# Reshaping a nanobody against a SMODS and SLOG-associating 2TM effector

The starting design was a 113-residue nanobody (VHH), set against a mostly helical surface of a SMODS and SLOG-associating 2TM effector domain-containing protein from Gammaproteobacteria. The structures and binding effects described here, however plausible, were computed and not measured.

Target sequence: MDAELLQLIAAQGEAIQALLASAQHQNELRLWRFGLLSLLSTTFGAVLAYSIGSLTRRKAARAASAKAFLKMLAKFEAQCLEYWSKEYEKGVSLAEEAKIKAGHKQIRQYAQHGKLGLSHEEKEALFRLVSELFDEATGGDFESSKRKPSRLRMQRVANISAKMAPILIARSFH

Starting nanobody: QVQLQESGGGLVQPGGSLRLSCAASGTNIEYNYMGWYRQAPGKERELVASIIGKGDTKYAESVEGRFTISRDNVKNTLYLQMNSLKPEDTAMYYCRDVFTFSWGQGTQVTVSS

This is the structural model for those sequences.
Amino acid sequence: MDAELLQLIAAQGEAIQALLASAQHQNELRLWRFGLLSLLSTTFGAVLAYSIGSLTRRKAARAASAKAFLKMLAKFEAQCLEYWSKEYEKGVSLAEEAKIKAGHKQIRQYAQHGKLGLSHEEKEALFRLVSELFDEATGGDFESSKRKPSRLRMQRVANISAKMAPILIARSFH
Amino acid sequence: QVQLQESGGGLVQPGGSLRLSCAASGTNIEYNYMGWYRQAPGKERELVASIIGKGDTKYAESVEGRFTISRDNVKNTLYLQMNSLKPEDTAMYYCRDVFTFSWGQGTQVTVSS
Repeated sequence: MDAELLQLIAAQGEAIQALLASAQHQNELRLWRFGLLSLLSTTFGAVLAYSIGSLTRRKAARAASAKAFLKMLAKFEAQCLEYWSKEYEKGVSLAEEAKIKAGHKQIRQYAQHGKLGLSHEEKEALFRLVSELFDEATGGDFESSKRKPSRLRMQRVANISAKMAPILIARSFH
Repeated sequence: QVQLQESGGGLVQPGGSLRLSCAASGTNIEYNYMGWYRQAPGKERELVASIIGKGDTKYAESVEGRFTISRDNVKNTLYLQMNSLKPEDTAMYYCRDVFTFSWGQGTQVTVSS
């Protein structure tokens, strides 16, 4: 067998191994590209799912804050309607007046500092309505021994209070 | 201790002008709900004008376009500029700080020939 023929066979063997190594390397690069794309896709999906979950939790927190505010508002309104449905009564009126003053402070602080998720304009509108509600609730013969029942003041209090719910419902549930 | 002192009332002819002042102490009026109220004889006290926050104002329909509420945060003083005064504007005028439950003692405005 010729020595040149053996060198040629050996050279073909080396070329075949180099081609096989190159093909395996390209296949490993394809697998790494698929692995990286799958990892990126899975990571993007996880980030998206976390982001949706975070938005859902923030929306739920705003709804809970709005519900708490509306509950405080309903309690305050009921206290004001009861107070203005009756005439002055020494001792009793003093206790009711203290509750109304304390209730307004709680509502005002919640409107300013509560996490209601309101725009600047909605926050200003809410704060004006809270202020008008308190002005009406503590106007006229508030803290006066001359106080008589006032259906008109009760209606005004209820009307102002009713204007607040749409502001909170439209934002907190959407 | 909150104190509100009104001044600037008086007698004026119809069509005249007055400026009411309310000097506040014991409270910072800059962001409070401040208002001017009036009480004519035999009537309930009514809101004339209010100011809150950065200068958001509201007026009673009977005075809109004629009266202007404002404040000077440096002097801690609330103002009511009253123009084109009518006899129907005759009343005792009160300053109020709604957040502190405070009333001034009032200043009389009389619009008469």

Residues are numbered sequentially along each chain, not by an antibody scheme. The nanobody's CDR1 placed Tyr33 against the target's Ser131 and Glu132, while framework Tyr37 hydrogen-bonded to the target's Asp135. From CDR2, Ile52 rested on the target's Phe127, and Asp56 and Lys58 formed salt bridges with its Arg128 and Glu132, respectively. CDR3 contributed Arg96, Val98, Phe99 and Phe101, which reached across target residues from Lys101 to Thr138.

## 1. Tyrosine 33 to leucine

The first candidate replaced the CDR1 tyrosine that lay against the target's Ser131 and Glu132. Its predicted affinity, set against the starting design, came out far behind. The variant could not be placed reliably on the target, which suggested that this version of the interface depended on the larger side chain. The tyrosine stayed.

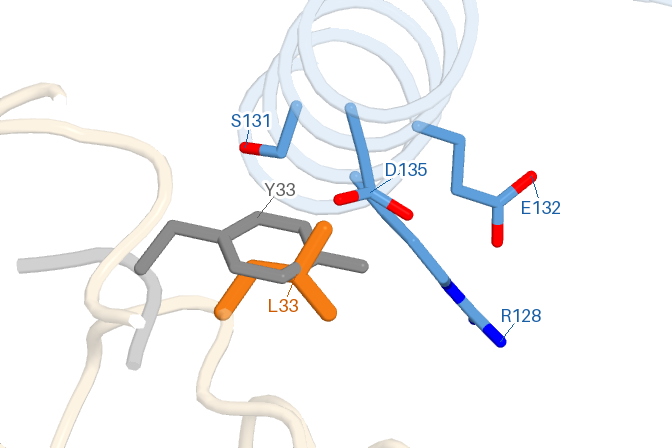
Tyrosine 33 to leucine beside the target's Arg128, Ser131, Glu132 and Asp135, with the old side chain gray, the new one orange and target residues blue. These views use one predicted model apiece and draw its polar contacts as dashes; the text goes by what most predictions agree on, which may be fewer bonds.

## 2. Arginine 96 to lysine

The nanobody's Arg96 formed a salt bridge with the target's Asp135 and hydrogen-bonded to its backbone and to Thr138. In silico, the lysine variant's affinity declined steeply relative to the running best, and no trustworthy pose emerged. Lysine keeps the charge, but its single amine probably could not replace arginine's broad guanidinium group, which donates hydrogen bonds in several directions.

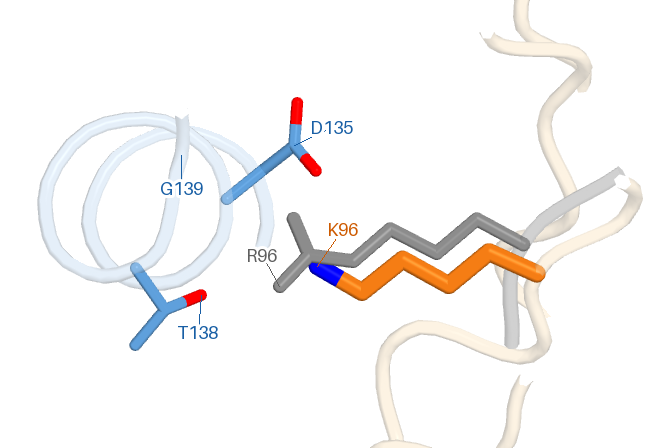
Arginine 96 to lysine, with the target's Asp135, Thr138 and Gly139.

## 3. Phenylalanine 101 to proline

Phe101, in the nanobody's CDR3, leaned on the target's Lys101. When proline was introduced there, predicted binding was severely weakened, and the model found no convincing arrangement. Proline has little reach, lacks a backbone NH and restricts the chain, so it may have both removed packing and distorted the loop.

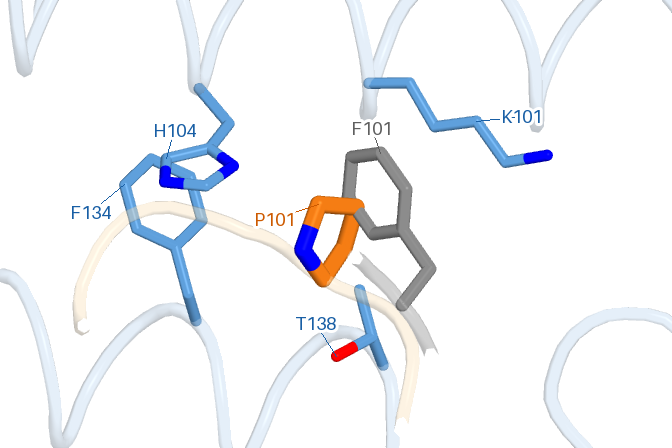
Phenylalanine 101 to proline, with the target's Lys101, His104, Phe134 and Thr138.

## 4. Isoleucine 51 to tyrosine

Ile51, in CDR2, had no lasting contact with the target. For predicted binding, tyrosine there was very harmful and left the pose uncertain. The contacts did not explain this. The position usually faces a nanobody's core, where a bulky ring might have displaced the loop.

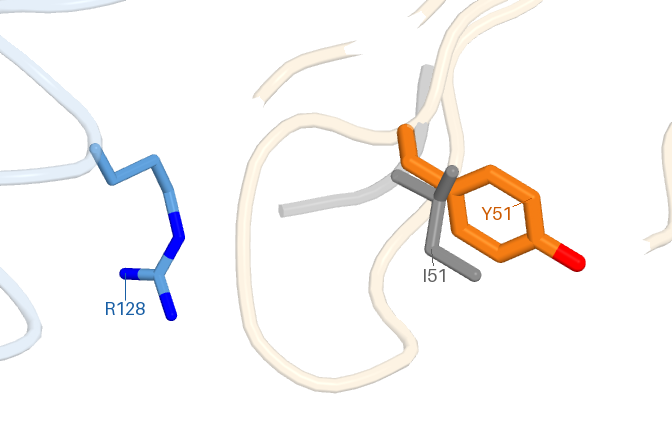
Isoleucine 51 to tyrosine, with the target's Arg128.

## 5. Glutamate 30 to arginine and phenylalanine 99 to asparagine

The nanobody's Glu30 made no consistent target contact, whereas its Phe99 rested against the target's Arg108, Phe127 and Ser131. Under the two substitutions, computed affinity hardly moved, and neither was kept.

Arg30 also stayed clear of the target, Asn99 only grazed Arg108, and the nanobody's Arg96 lost its bond to the Asp135 backbone. The ring at 99 may have contributed less than its contacts implied, though the paired changes could have masked each other.

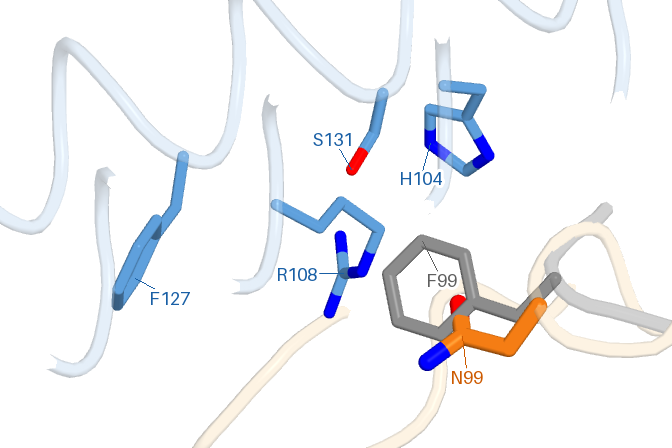
Phenylalanine 99 to asparagine, with the target's His104, Arg108, Phe127 and Ser131.

## 6. Isoleucine 52 to threonine

Ile52, in CDR2, lay against the target's Phe127. The threonine candidate was predicted to underperform the running best by a wide margin, with no dependable pose. Threonine is branched like isoleucine but smaller and more polar, and likely made a poor partner for the aromatic ring.

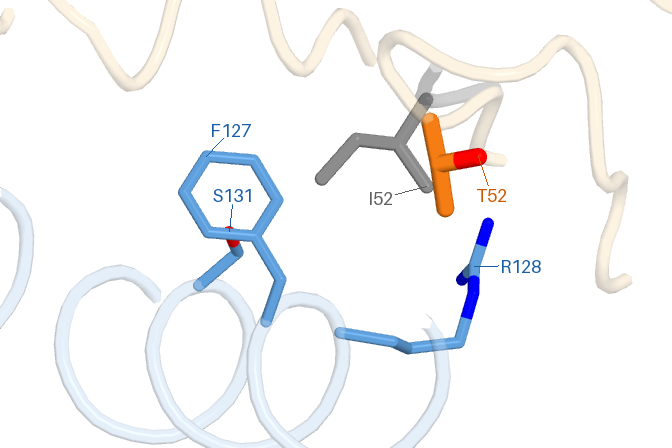
Isoleucine 52 to threonine, overlaid on the earlier design's pose, with the target's Phe127, Arg128 and Ser131.

## 7. Phenylalanine 99 to glutamate

This candidate put an acid in place of the CDR3 ring that touched the target's Arg108, Phe127 and Ser131. Its predicted affinity came out ahead, and it became the running best.

Glu99 formed a salt bridge with Arg108 and a hydrogen bond with Ser131, while the nanobody's Ile52 shifted its packing from the target's Phe127 to Arg128. A carboxylate apparently suited this basic, polar patch better than a ring did.

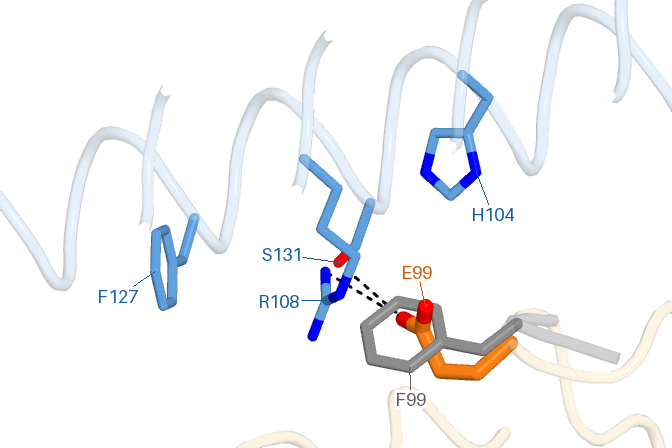
Phenylalanine 99 to glutamate, with the target's His104, Arg108, Phe127 and Ser131.

## 8. Aspartate 56 to serine and phenylalanine 101 to methionine

In the running best, Asp56 packed against the target's Arg128 and formed a salt bridge with it, and Phe101 touched the target's Lys101 and Phe134. In silico, the double variant's affinity improved, so both substitutions were carried forward.

Ser56 made a backbone hydrogen bond with Arg128, which also gained a hydrogen bond from the nanobody's Ser50 and packing from its Tyr33, as that ring left Asp135. Met101 kept the old contacts and added Thr138. A smaller residue may have let Arg128 settle closer, and flexible methionine may have fitted its site better, but this candidate could not separate the effects.

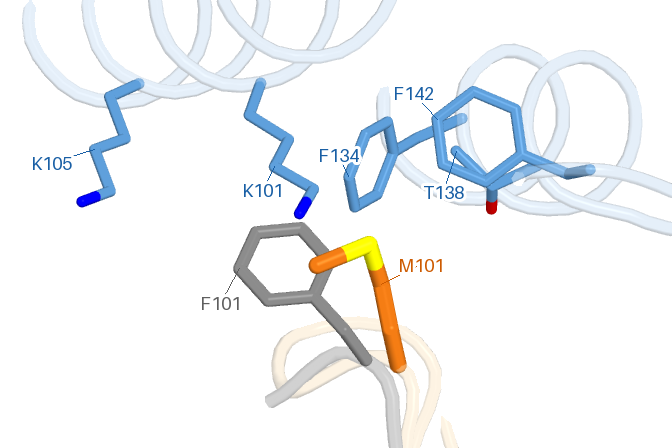
Phenylalanine 101 to methionine, with the target's Lys101, Lys105, Phe134, Thr138 and Phe142.

## 9. Tyrosine 33 to lysine

The nanobody's Tyr33 now touched the target's Arg128, Ser131 and Glu132. When lysine was introduced, modelled binding was greatly weakened and no reliable pose remained. Although Glu132 offered an opposite charge, the amine would probably have been partly buried and close to Arg128. The tyrosine was retained.

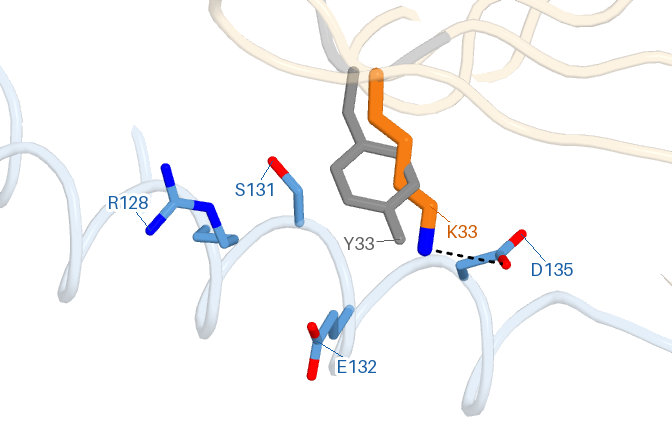
Tyrosine 33 to lysine, with the target's Arg128, Ser131, Glu132 and Asp135.

## 10. Glutamate 99 to asparagine

The nanobody's Glu99 lay along the target's Arg108, paired with its charge and hydrogen-bonded to Ser131. For predicted binding, asparagine was harmful, and the glutamate stayed.

Asn99 merely brushed Arg108, and the nanobody's Tyr33 lost contact with Arg128. A shorter, neutral side chain cannot form the salt bridge, which supported the inference that charge and reach gave glutamate its advantage.

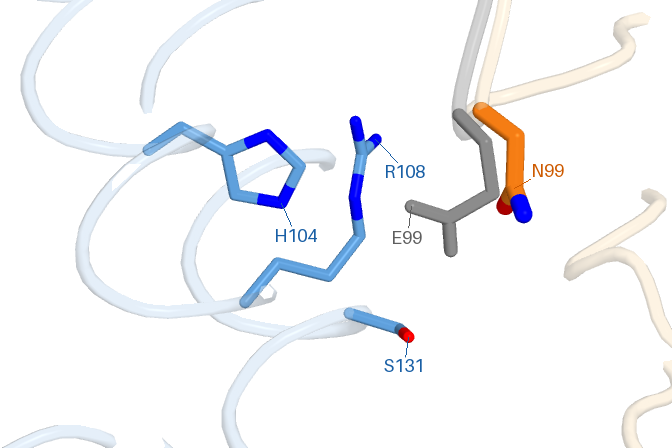
Glutamate 99 to asparagine, with the target's His104, Arg108 and Ser131.

## 11. Isoleucine 52 to leucine

By this stage the nanobody's Ile52 touched both Phe127 and Arg128 of the target. Under leucine, computed affinity stayed about level, and the substitution was not adopted.

Leu52 kept the same partners, although the nanobody lost Tyr33's packing on Arg128 and Glu99's bond to Ser131. Taken with the threonine result, this suggested that hydrophobic bulk mattered more here than the branching pattern.

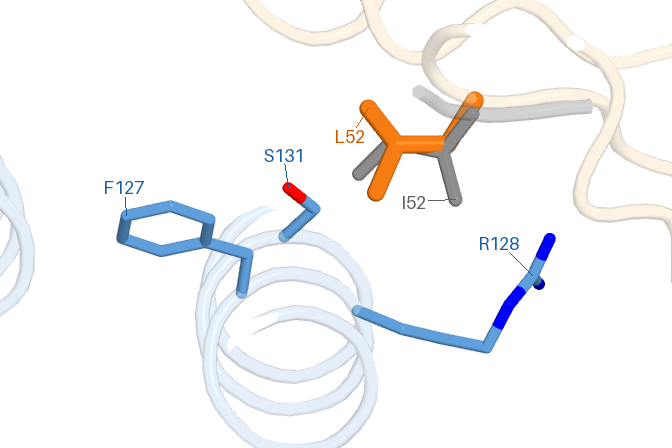
Isoleucine 52 to leucine, with the target's Phe127, Arg128 and Ser131.

## 12. Tyrosine 33 to leucine

The first candidate's substitution was now made in a nanobody carrying Ser56, Glu99 and Met101, where Tyr33 touched the target's Arg128, Ser131 and Glu132. The variant was predicted to outperform the running best and took its place.

Leu33 packed against Ser131 and Glu132, and the nanobody's Glu99 gained a hydrogen bond to the target's His104. Its Tyr37 stopped packing on Asp135, and its Arg96 lost the bond to that residue's backbone. The contacts did not fully explain the reversal from candidate 1. Perhaps the intervening changes held the nanobody firmly enough that a smaller residue could allow a better fit. A substitution's value can depend heavily on its surroundings.

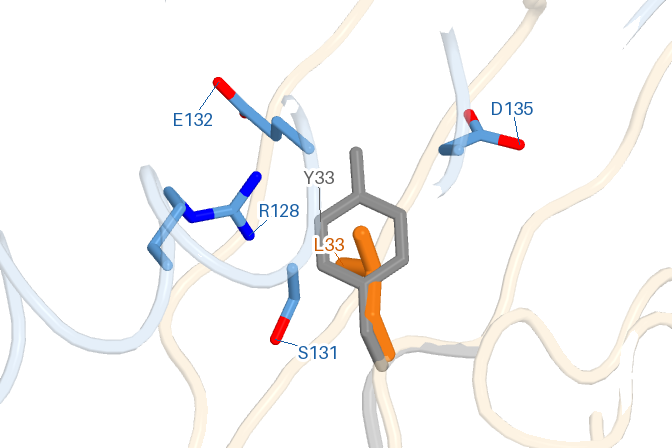
Tyrosine 33 to leucine, with the target's Arg128, Ser131, Glu132 and Asp135.

## 13. Lysine 54 to arginine and glycine 55 to proline

In CDR2, Lys54 only skimmed the target's Glu124, and Gly55 had no persistent contact. The double variant's predicted affinity came out even with the running best, which was retained.

Arg54 lightly touched the target's His120 and Glu124, Pro55 stayed out of contact, and the nanobody's Tyr31 gained a backbone hydrogen bond with Arg108. This turn probably lay too near the interface's edge to matter much.

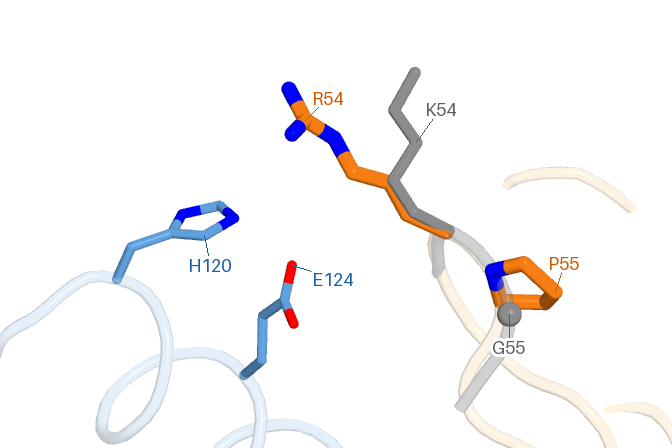
Lysine 54 to arginine and glycine 55 to proline, with the target's His120 and Glu124.

## 14. Tyrosine 31 to arginine

Tyr31, in CDR1, made glancing contact with the target's Arg108 and Phe127. In silico, the arginine variant's affinity was on par with the running best, and it was set aside.

Arg31 grazed the same residues plus Gln112, and the nanobody's Lys58 gained packing against Glu132. Exposure to solvent may explain why a positive charge near Arg108 was tolerated.

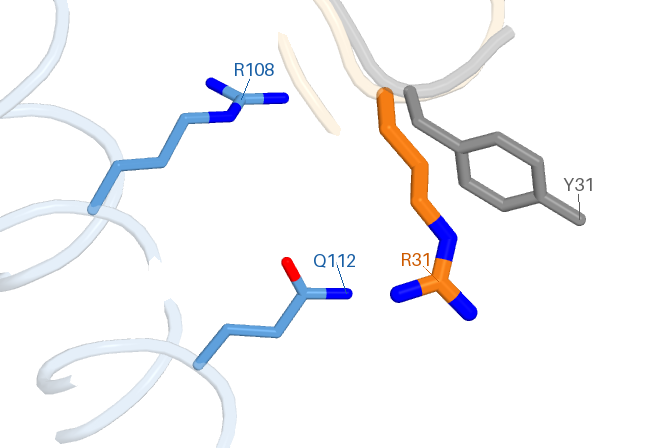
Tyrosine 31 to arginine, with the target's Arg108 and Gln112.

## 15. Tyrosine 31 to arginine and lysine 54 to arginine

This candidate changed both the nanobody's Tyr31, which brushed the target's Arg108 and Phe127, and its Lys54, which brushed Glu124. With both arginines introduced, predicted binding was essentially unchanged, and neither was kept.

Arg31 made the same faint contacts as the tyrosine, while Arg54 just reached the target's His120 and Glu124. Apparently neither engaged closely enough to contribute.

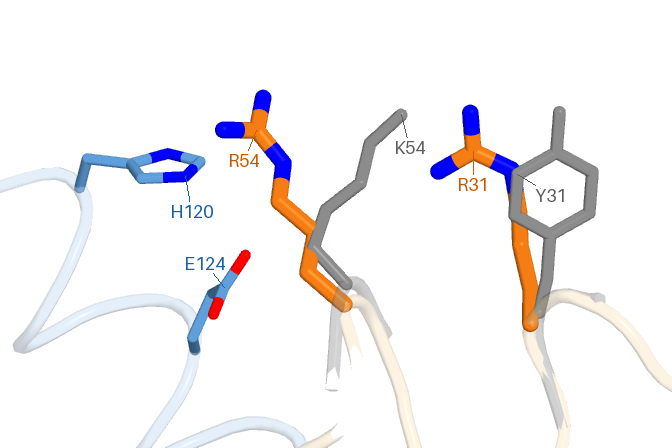
Tyrosine 31 to arginine and lysine 54 to arginine, with the target's His120 and Glu124.

## 16. Serine 56 to aspartate

The nanobody's Ser56 hydrogen-bonded to the target's Arg128 through both backbone and side chain. For predicted binding, restoring the original aspartate was harmful, so serine stayed.

Asp56 regained its packing and salt bridge with Arg128 but gave up the hydrogen bonds. This isolated a benefit of serine in the current design, and suggested that close hydrogen bonding was worth more here than a charge pair.

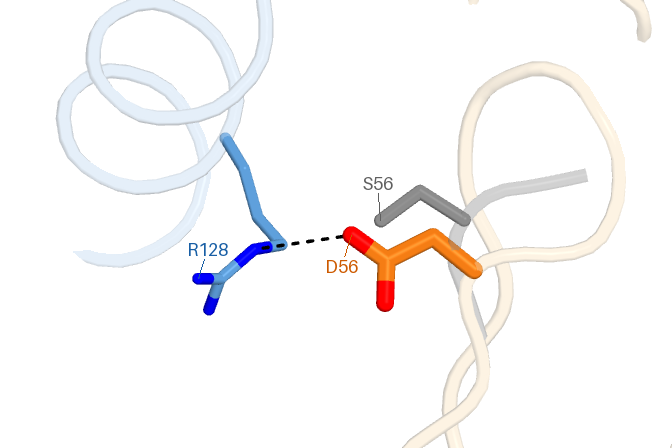
Serine 56 to aspartate, with the target's Arg128.

## What this target wants from a binder

The best design overall was candidate 12, carrying Leu33, Ser56, Glu99 and Met101. Its interface was modelled with confidence, and its predicted binding was far better than that of the starting design.

Final nanobody: QVQLQESGGGLVQPGGSLRLSCAASGTNIEYNLMGWYRQAPGKERELVASIIGKGSTKYAESVEGRFTISRDNVKNTLYLQMNSLKPEDTAMYYCRDVETMSWGQGTQVTVSS

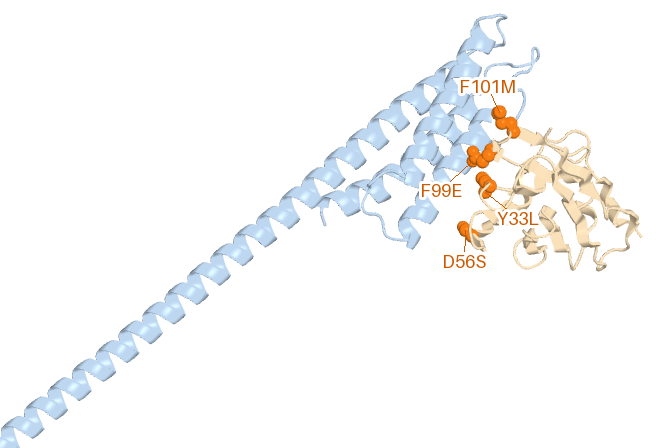
The whole final complex, with the target pale blue, the nanobody pale orange and side chains that differ from the start as orange spheres.

In CDR3, the predictions favored glutamate at 99 for the target's His104, Arg108 and Ser131, and arginine at 96 for its Asp135 and Thr138. Nonpolar side chains sat alongside: Val98 on the target's Phe134 and Asp135, and Met101 on its Lys101, Phe134 and Thr138. Methionine's own contribution was never isolated.

In CDR2, they favored isoleucine or leucine at 52 against the target's Phe127, and a small serine at 56, which joined Ser50 in hydrogen-bonding to the target's Arg128. Leucine at 33, against the target's Ser131 and Glu132, was preferred only after the other changes were in place. The nanobody's Tyr37 bonded to Asp135 and its Lys58 paired with Glu132, though it sat near the like charge of the target's Lys163. Neither was varied.

The predictions argued against lysine at nanobody positions 33 and 96, tyrosine at 51, threonine at 52, proline at 101, and a neutral asparagine in place of Glu99. Arginines at the rim, at 31 and 54, offered no clear gain. Nor was every salt bridge worth having: an acid was favored opposite the target's Arg108, but a small neutral hydrogen-bonding residue opposite its Arg128.